Designing a minibinder against a Bacteroidales 3-oxoacyl-ACP synthase

This site posed a problem in two kinds of chemistry. A strand of the target offered backbone groups that needed hydrogen-bond partners in the right register, while the helices around it mixed greasy side chains with polar ones. A binder had to accommodate both with a single fold.

The target was a 3-oxoacyl-ACP synthase from Bacteroidales, possibly just one domain of it: MKLLKEIKIEPNKVFTDGQFNADLSGKTLVEIYRHICGTYPKFFKMDGLCKLGFVAAEWLLSDVSAEDKANSSVILFNHGGSVYTDRIYEDTIKDSENYFPSPAHFVYTLANIVTGEIAIRHKIYGETSFYILDNEDVMNAQPIEALIDESQSPLVLTGWVDYESETEFKAEIKLISK

The starting design was a 64-residue minibinder: MRYDVYVNDNGKITELASDITAEEVDRIVDEVEREVHEKGLPPKQVLIPFKLGGIPLIHVVPIL

Predicted starting complex, target first:
């Protein structure tokens, strides 16, 4: 796999290809959208996670032909929150029926629609997959690299995208050729 | 490998199947997708927990 481009987006800090990007840093996600994206009004209906992934994809795919996009894949990861991860963990390794997840741990729906929104925006027809991991450090594990490498697409948009609030979010996403 | 499959319907998570093969997972995902599209339902997520090299993962399949 060959790294073509990468972007890291945190509150007020944007790094492109490993370098601090002064043009994008200090901007909100809406301001980044207006700076790099044309007119796509659906953006304003997206939640924070989708907005974050969307602007990252816009930057990474800005110079990619329609044909290459059509043959690409989107594979994203985050730590999805507590309630359904806890619920599924309980169902997978325990048989106790007495555990009830806390309401504060509910995972909000539609957060993972980001892969679909990117695919629609860029007319991507390859794999669009979203995975919940225990933590970001797991991204460097060999099984996760192999999972990404199993994509049959010659171009893959892949990485970490997580959003808790306007002051706590991170995207670290790469464009890779195979 | 054997799978359990869940659906997240606007925050309500329910189990669709348990201890099934990958082929059966694919069939269930296709059935959910058809139902959503045919009935014009709101988006849903299909959730498929598994392990890869000892690492627990949840594959989240958006149904738009």
């Amino acid at each position: 796999m060959k790294l073509l481009k990468e972007i890291k987006i945190e509150p007020n800090k944007v790094f492109t290809d490993g370098q601090f990007n002064a043009d994008l840093s200090g901007k909100t996600l809406v301001e980044i959208y207006r700076h790099i994206c044309g007119t796509y009004p659906k953006f304003f209906k997206m939640d924070g996670l989708c907005k974050l992934g969307f602007v990252a994809a816009e930057w990474l795919l800005s110079d990619v032909s329609a044909e290459d996009k059509a043959n690409s894949s989107v594979i994203l990861f985050n730590h999805g929150g507590s309630v359904y991860t806890d619920r599924i963990y309980e169902d997978t390794i325990k048989d106790s029926e007495n555990y009830f997840p806390s309401p504060a741990h509910f995972v909000y729906t539609l957060a993972n629609i980001v892969t679909g929104e990117i695919a629609i925006r860029h007319k991507i027809y390859g794999e669009t997959s979203f995975y919940i991991l225990d933590n970001e450090d797991v991204m460097n594990a060999q099984p996760i690299e192999a999972l990404i490498d199993e994509s049959q697409s010659p171009l893959v948009l892949t990485g970490w995208v997580d959003y808790e609030s306007e002051t706590e979010f991170k995207a670290e996403i790469k464009l890779i050729s195979k | 490998m054997r799978y359990d499959v869940y659906v997240n319907d606007n925050g309500k998570i329910t189990e669709l199947a348990s201890d099934i093969t990958a082929e059966e997972v694919d069939r269930i995902v296709d059935e959910v997708e058809r139902e959503v599209h045919e009935k014009g339902l709101p988006p849903k997520q299909v959730l498929i927990p598994f392990k890869l090299g000892g690492i627990p993962l949840i594959h989240v399949v958006p149904i738009l």

No affinity was measured, and all the structures and outcomes here were computed predictions.

At the start, the binder's fourth strand lay along the target's strand, with binder Ile58 and Val60 making backbone hydrogen bonds to target Ile132 and Phe130. Binder Leu52, Ile55 and Leu57 covered a hydrophobic patch formed by the target's Tyr131, Leu133, Val138, Pro143 and Leu147. Binder Gln45 hydrogen-bonded to target Asn112. A script chose the swaps, and each candidate was built from the running best and compared with it.

Candidate 1. P43A+I58T+H59R came out about level with the starting design in the prediction. On the binder's fourth strand, Thr58 kept the backbone hydrogen bond to target Ile132 but lost the isoleucine's contacts with Tyr84 and Ile88. Arg59 rested against target Tyr131 as histidine had, and loop position 43 had no lasting contact in either form. The binder moved somewhat, and the result suggested that strand pairing could tolerate some change in side chains. The starting design stayed the running best.

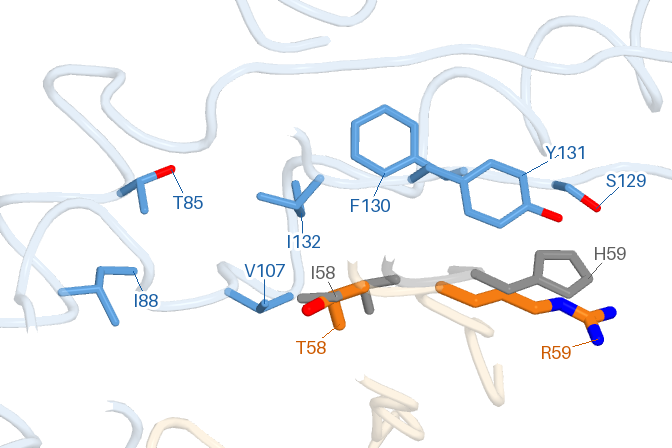
The I58T and H59R swaps near target Ile88, Tyr131 and Ile132, with old side chains in gray, new ones in orange and target residues in blue. Only one of the repeated predictions is pictured each time, with dashes for its possible hydrogen bonds; the discussion ignores those that don't recur across predictions.

Candidate 2. With L52E+L64R, the binder was far less likely to bind, by the model, and could not be placed reliably on the target. Leu52, on its third strand, had covered target Pro143 and Leu147, whereas Leu64, at the end of the chain, had no regular partner. A carboxylate is costly to bury against hydrocarbon, which made Glu52 the likelier culprit, although the two swaps were not separated.

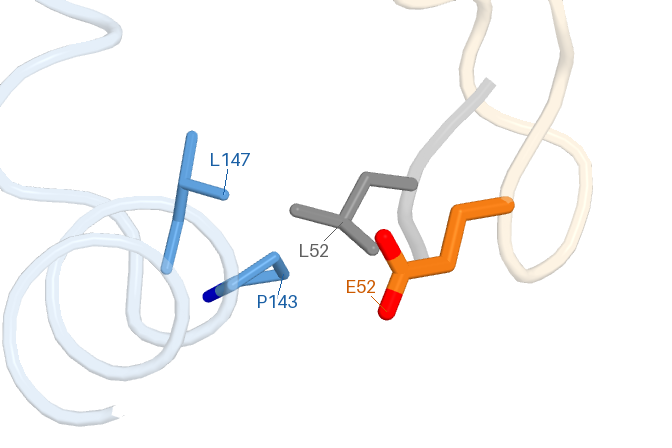
The L52E swap, laid onto the earlier design's pose, beside target Pro143 and Leu147.

Candidate 3. Y6K+D9K+Q45N performed much like the running best in silico. Shortening binder Gln45 to asparagine removed its hydrogen bond to target Asn112 and left only glancing contact with Tyr108, Thr109 and Leu110. On the first strand, Lys6 was as peripheral as the tyrosine had been, and position 9 remained away from the target. The bond to Asn112 therefore seemed dispensable in this combination. None of these swaps was kept.

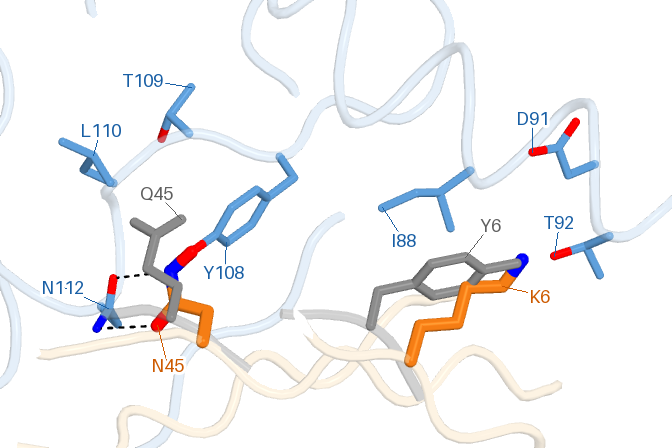
The Q45N and Y6K swaps, with target Ile88, Asp91, Tyr108, Thr109, Leu110 and Asn112.

Candidate 4. L47M+I58A underperformed in silico and was dropped. As the binder resettled, position 47 on its third strand exchanged target Tyr84 for Phe106. Ala58 preserved the backbone bond to Ile132 but reached neither Tyr84 nor Ile88. Threonine had lost those same contacts in candidate 1 without an overall penalty, so their loss alone was a weak explanation. Alanine's poorer preference for strands, or the change at position 47, may have mattered.

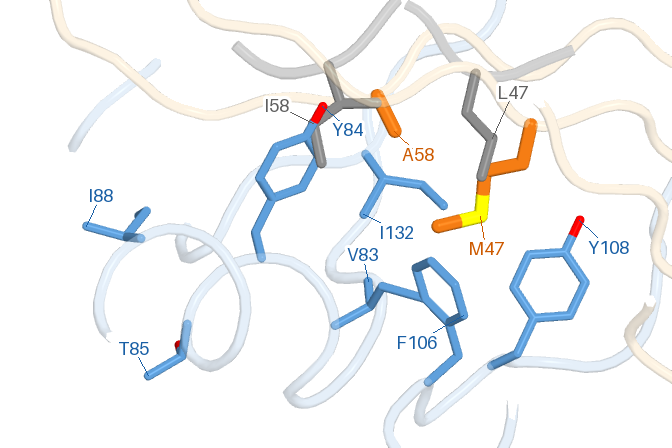
The I58A and L47M swaps among target Tyr84, Ile88, Phe106 and Ile132.

Candidate 5. L57I+I58T+H59K came out ahead in the prediction and became the running best. All three swaps lay on the binder's fourth strand. Ile57 retained the leucine's contacts with target Tyr131 and Leu133, and Lys59 stayed against Tyr131. Thr58 kept the backbone bond to Ile132 and touched Tyr84, though no longer Ile88. The contacts offered no obvious reason for the gain. Isoleucine branches at its beta carbon and favors an extended backbone, so it may have steadied the strand, but no single swap could be credited.

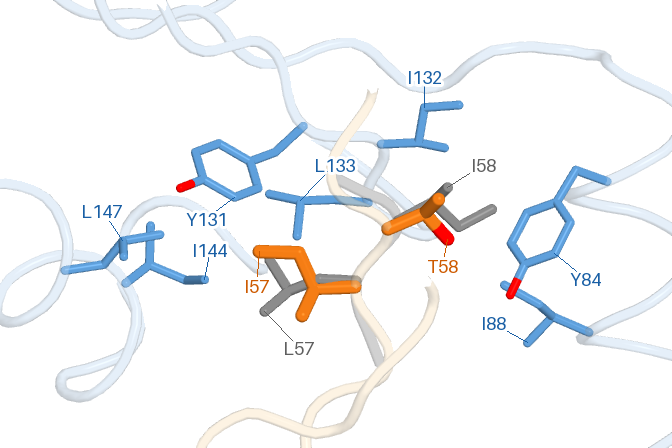
The L57I and I58T swaps beside target Tyr84, Tyr131, Ile132 and Leu133.

Candidate 6. Y6F+P49F+F50V left the binder less likely to bind, by the model. Binder position 6 lost its contact with target Arg87, and Val50 gave up the phenylalanine's light touch on Tyr131. Phe49 met Tyr84, where proline had met Ile88. In the altered placement, binder Leu47 reached target Tyr108 and Ile57 reached Ile144, but these additions evidently did not compensate. The running best was unchanged.

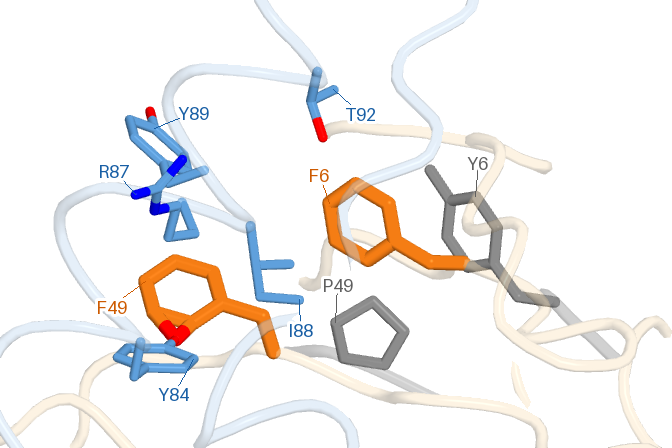
The Y6F and P49F swaps near target Tyr84, Arg87 and Ile88.

Candidate 7. K44P+I55Y+K59N fell far behind in the prediction. Binder Tyr55 kept the isoleucine's contacts with target Val138 and Pro143 and added Ala141, while Asn59 still met Tyr131. Pro44 lost only a faint contact with Asn112. Little in these contacts explained so large a drop. Proline removes a backbone hydrogen-bond donor and asparagine is a poor strand former, so the binder's own sheet may have suffered, or the tyrosine may have been too bulky.

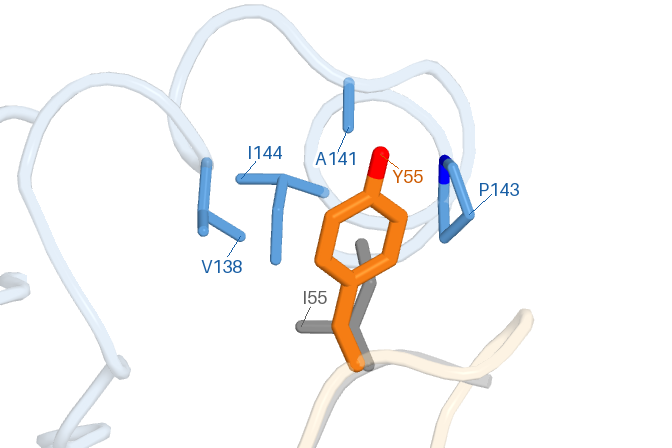
The I55Y swap beside target Val138, Ala141 and Pro143.

Candidate 8. Q45Y+L52F, both on the binder's third strand, underperformed the running best in silico. Gln45 had been hydrogen-bonding to target Asn112 and the backbone of Thr109, and tyrosine leaned on those residues without either bond. Phe52 extended the leucine's coverage of Pro143 and Leu147 to Ala146. Since candidate 3 had tolerated losing the bond to Asn112, the fit of the larger rings was as plausible a cause as the missing polar contacts.

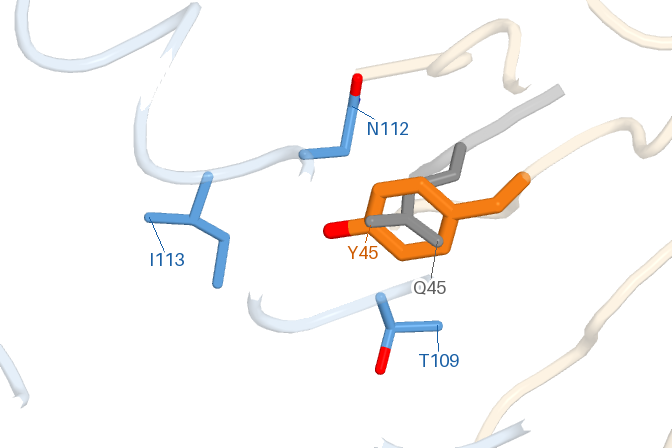
The Q45Y swap beside target Thr109 and Asn112.

Candidate 9. P49A+L52K outperformed the running best in silico and took its place. Binder Lys52 kept contact with target Pro143 and Leu147, added Ala146 and formed a salt bridge with Glu150. Lysine suited this spot chemically, since its hydrocarbon stem could lie across the greasy helix face while its charged tip reached the acid. Ala49 gave up the proline's contact with Ile88, but restored a backbone amide hydrogen to the third strand. The binder also adjusted so that Ile57 reached target Ile144 and Leu147. The salt bridge was an attractive explanation, though either swap could have contributed.

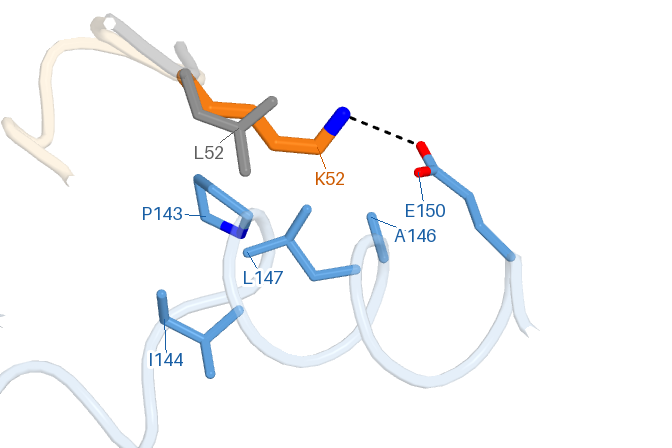
The L52K swap with target Pro143, Ala146, Leu147 and Glu150.

Candidate 10. For I13V+K52E, the prediction put the design behind the new running best. Binder Glu52 lost the salt bridge to target Glu150 and the contacts with Ala146 and Leu147, retaining only Pro143. Binder Phe50 also came away from Tyr131. On the second strand, Val13 lost just a marginal contact with target His105. Together with candidate 2, this suggested that a negative charge at position 52 was poorly suited to a greasy surface bordered by a glutamate.

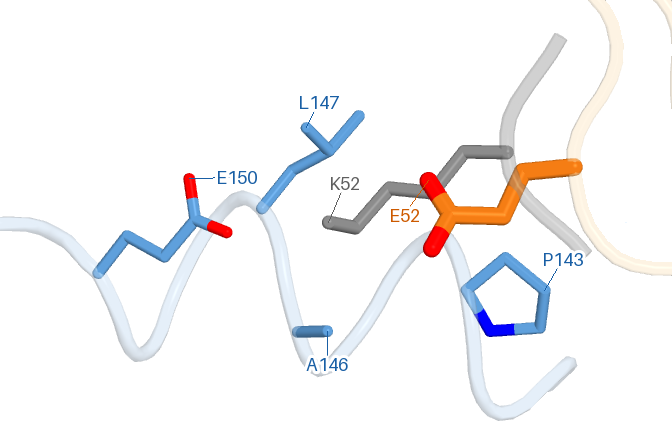
The K52E swap with target Pro143, Ala146, Leu147 and Glu150.

Candidate 11. L47Y+V60L was about as likely to bind as the running best, by the model, and was not kept. Binder Leu60 maintained the backbone bond to target Phe130 and the side-chain contacts with Phe130 and Ile132, and it also reached Asn112. Position 47, by now out of steady contact, only grazed His105 as a tyrosine. There appeared to be room for a slightly larger aliphatic residue at position 60, with no evident benefit.

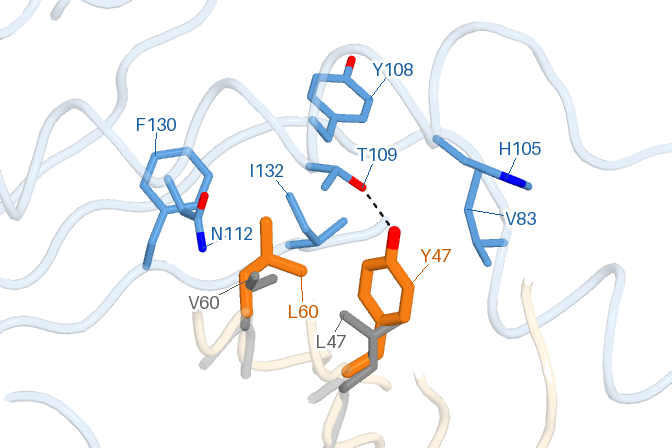
The V60L and L47Y swaps near target His105, Asn112, Phe130 and Ile132.

Candidate 12. N8Q+I57S underperformed by a wide margin in silico, and the model found no dependable placement for it. Binder Asn8 had merely brushed target Tyr108, but Ile57 had nestled among Tyr131, Leu133, Ile144 and Leu147. A small, polar serine could hardly fill that hydrophobic space. Given that both leucine and isoleucine had been accommodated there, the loss of greasy bulk at position 57 was the most likely cause.

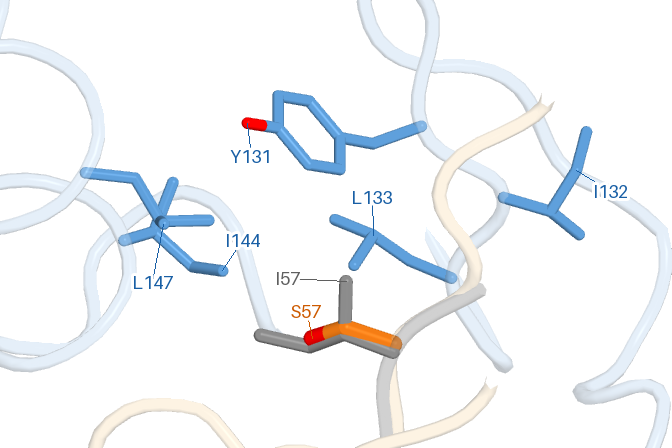
The I57S swap, laid onto the earlier design's pose, among target Tyr131, Leu133, Ile144 and Leu147.

Candidate 13. T58V+K59L made no clear difference in the prediction, so the running best stood. Binder Val58 kept the backbone bond to target Ile132, and Leu59 touched Ser129 as well as Tyr131. Elsewhere, binder Ile55 gained Ile144, while Lys52 lost Ala146 and Ile57 lost Leu147. Neither the hydroxyl at position 58 nor the charge at 59 seemed essential.

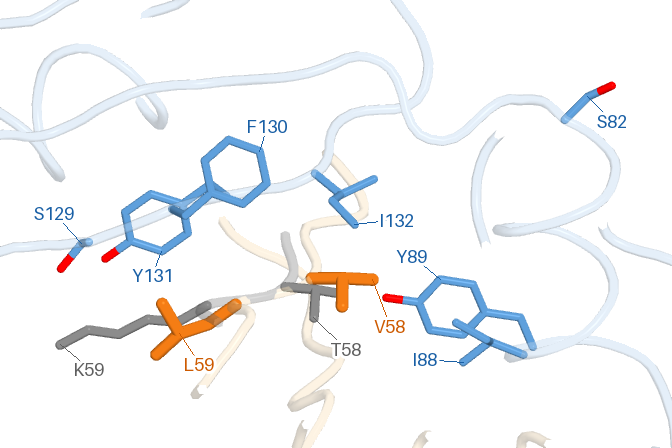
The T58V and K59L swaps along target Ser129, Tyr131 and Ile132.

Candidate 14. By the model, K51R+P56I made binding far less likely, leaving the binder's position uncertain. Binder Lys51 had no steady target contact, and Pro56 had only skimmed Ile132, Leu133 and Asp134, so direct contacts did not explain the result. Lysine to arginine is a mild change. Proline, however, restricts the backbone, and it may have shaped the start of the fourth strand so that its neighbors Ile55 and Ile57 faced the target.

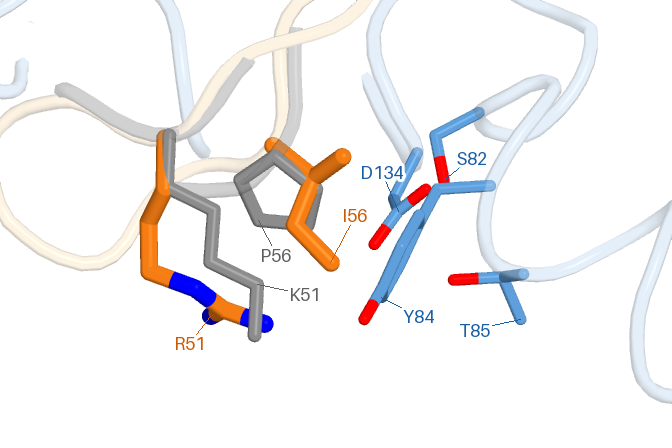
The P56I and K51R swaps, laid onto the earlier design's pose, near target Tyr84, Thr85 and Asp134.

Candidate 15. K51W+K52I+V60W came out far behind in the prediction. Binder Trp60 kept the backbone bond to target Phe130 but lost side-chain contact with it, lying instead against Phe106, Val107, Asn112 and Ile132. Binder Trp51, Ala49 and Asp4 all picked up contacts with target Tyr84. Meanwhile, Ile52 held Pro143 and Leu147 but lost Ala146 and the salt bridge to Glu150, and Ile57 withdrew from Leu147. The bulky rings may have levered the binder out of a better fit, although their effect could not be separated from the loss of Lys52.

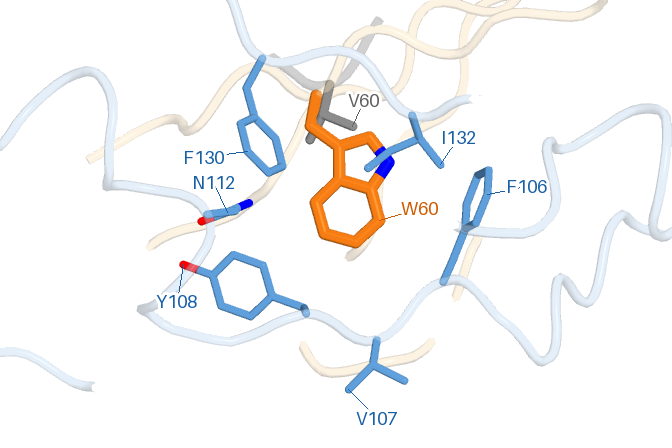
The V60W swap among target Phe106, Val107, Asn112, Phe130 and Ile132.

The best design overall was candidate 9, which carried P49A+L52K+L57I+I58T+H59K. It far outperformed the starting design in silico, and its interface was predicted with confidence.

Its sequence was: MRYDVYVNDNGKITELASDITAEEVDRIVDEVEREVHEKGLPPKQVLIAFKKGGIPITKVVPIL

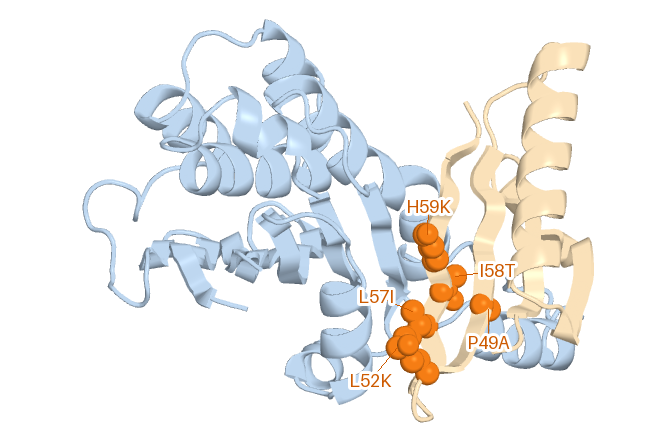
The whole final complex, with the target in pale blue, the binder in pale orange and the side chains that differ from the start as orange spheres.

The predictions favored a binder whose fourth strand paired with the target's Phe130 and Ile132 through the backbone at positions 60 and 58. Position 58 accepted the beta-branched isoleucine, threonine or valine, and position 60 accepted valine or leucine. Position 59 lay against target Tyr131 and tolerated histidine, arginine, lysine or leucine. At the rim, binder Phe50 also met Tyr131, while Gln45 and Pro62 met Asn112, although the glutamine's hydrogen bonding appeared optional.

The clearest preferences lay over the target's hydrophobic patch. The predictions favored a branched aliphatic residue at binder position 57, against Tyr131, Leu133, Ile144 and Leu147, with Ile55 covering Val138 and Pro143 and Pro56 retained between them. At position 52 they favored lysine, long enough to cross the helix face and pair with target Glu150.

Because swaps always came in groups, the cautions remained inferences. The predictions argued against an acid at binder position 52, a small polar residue at 57, strand-weakening residues in the binder's sheet, and large aromatic rings at 52, 55 or 60, even where those rings touched more of the target.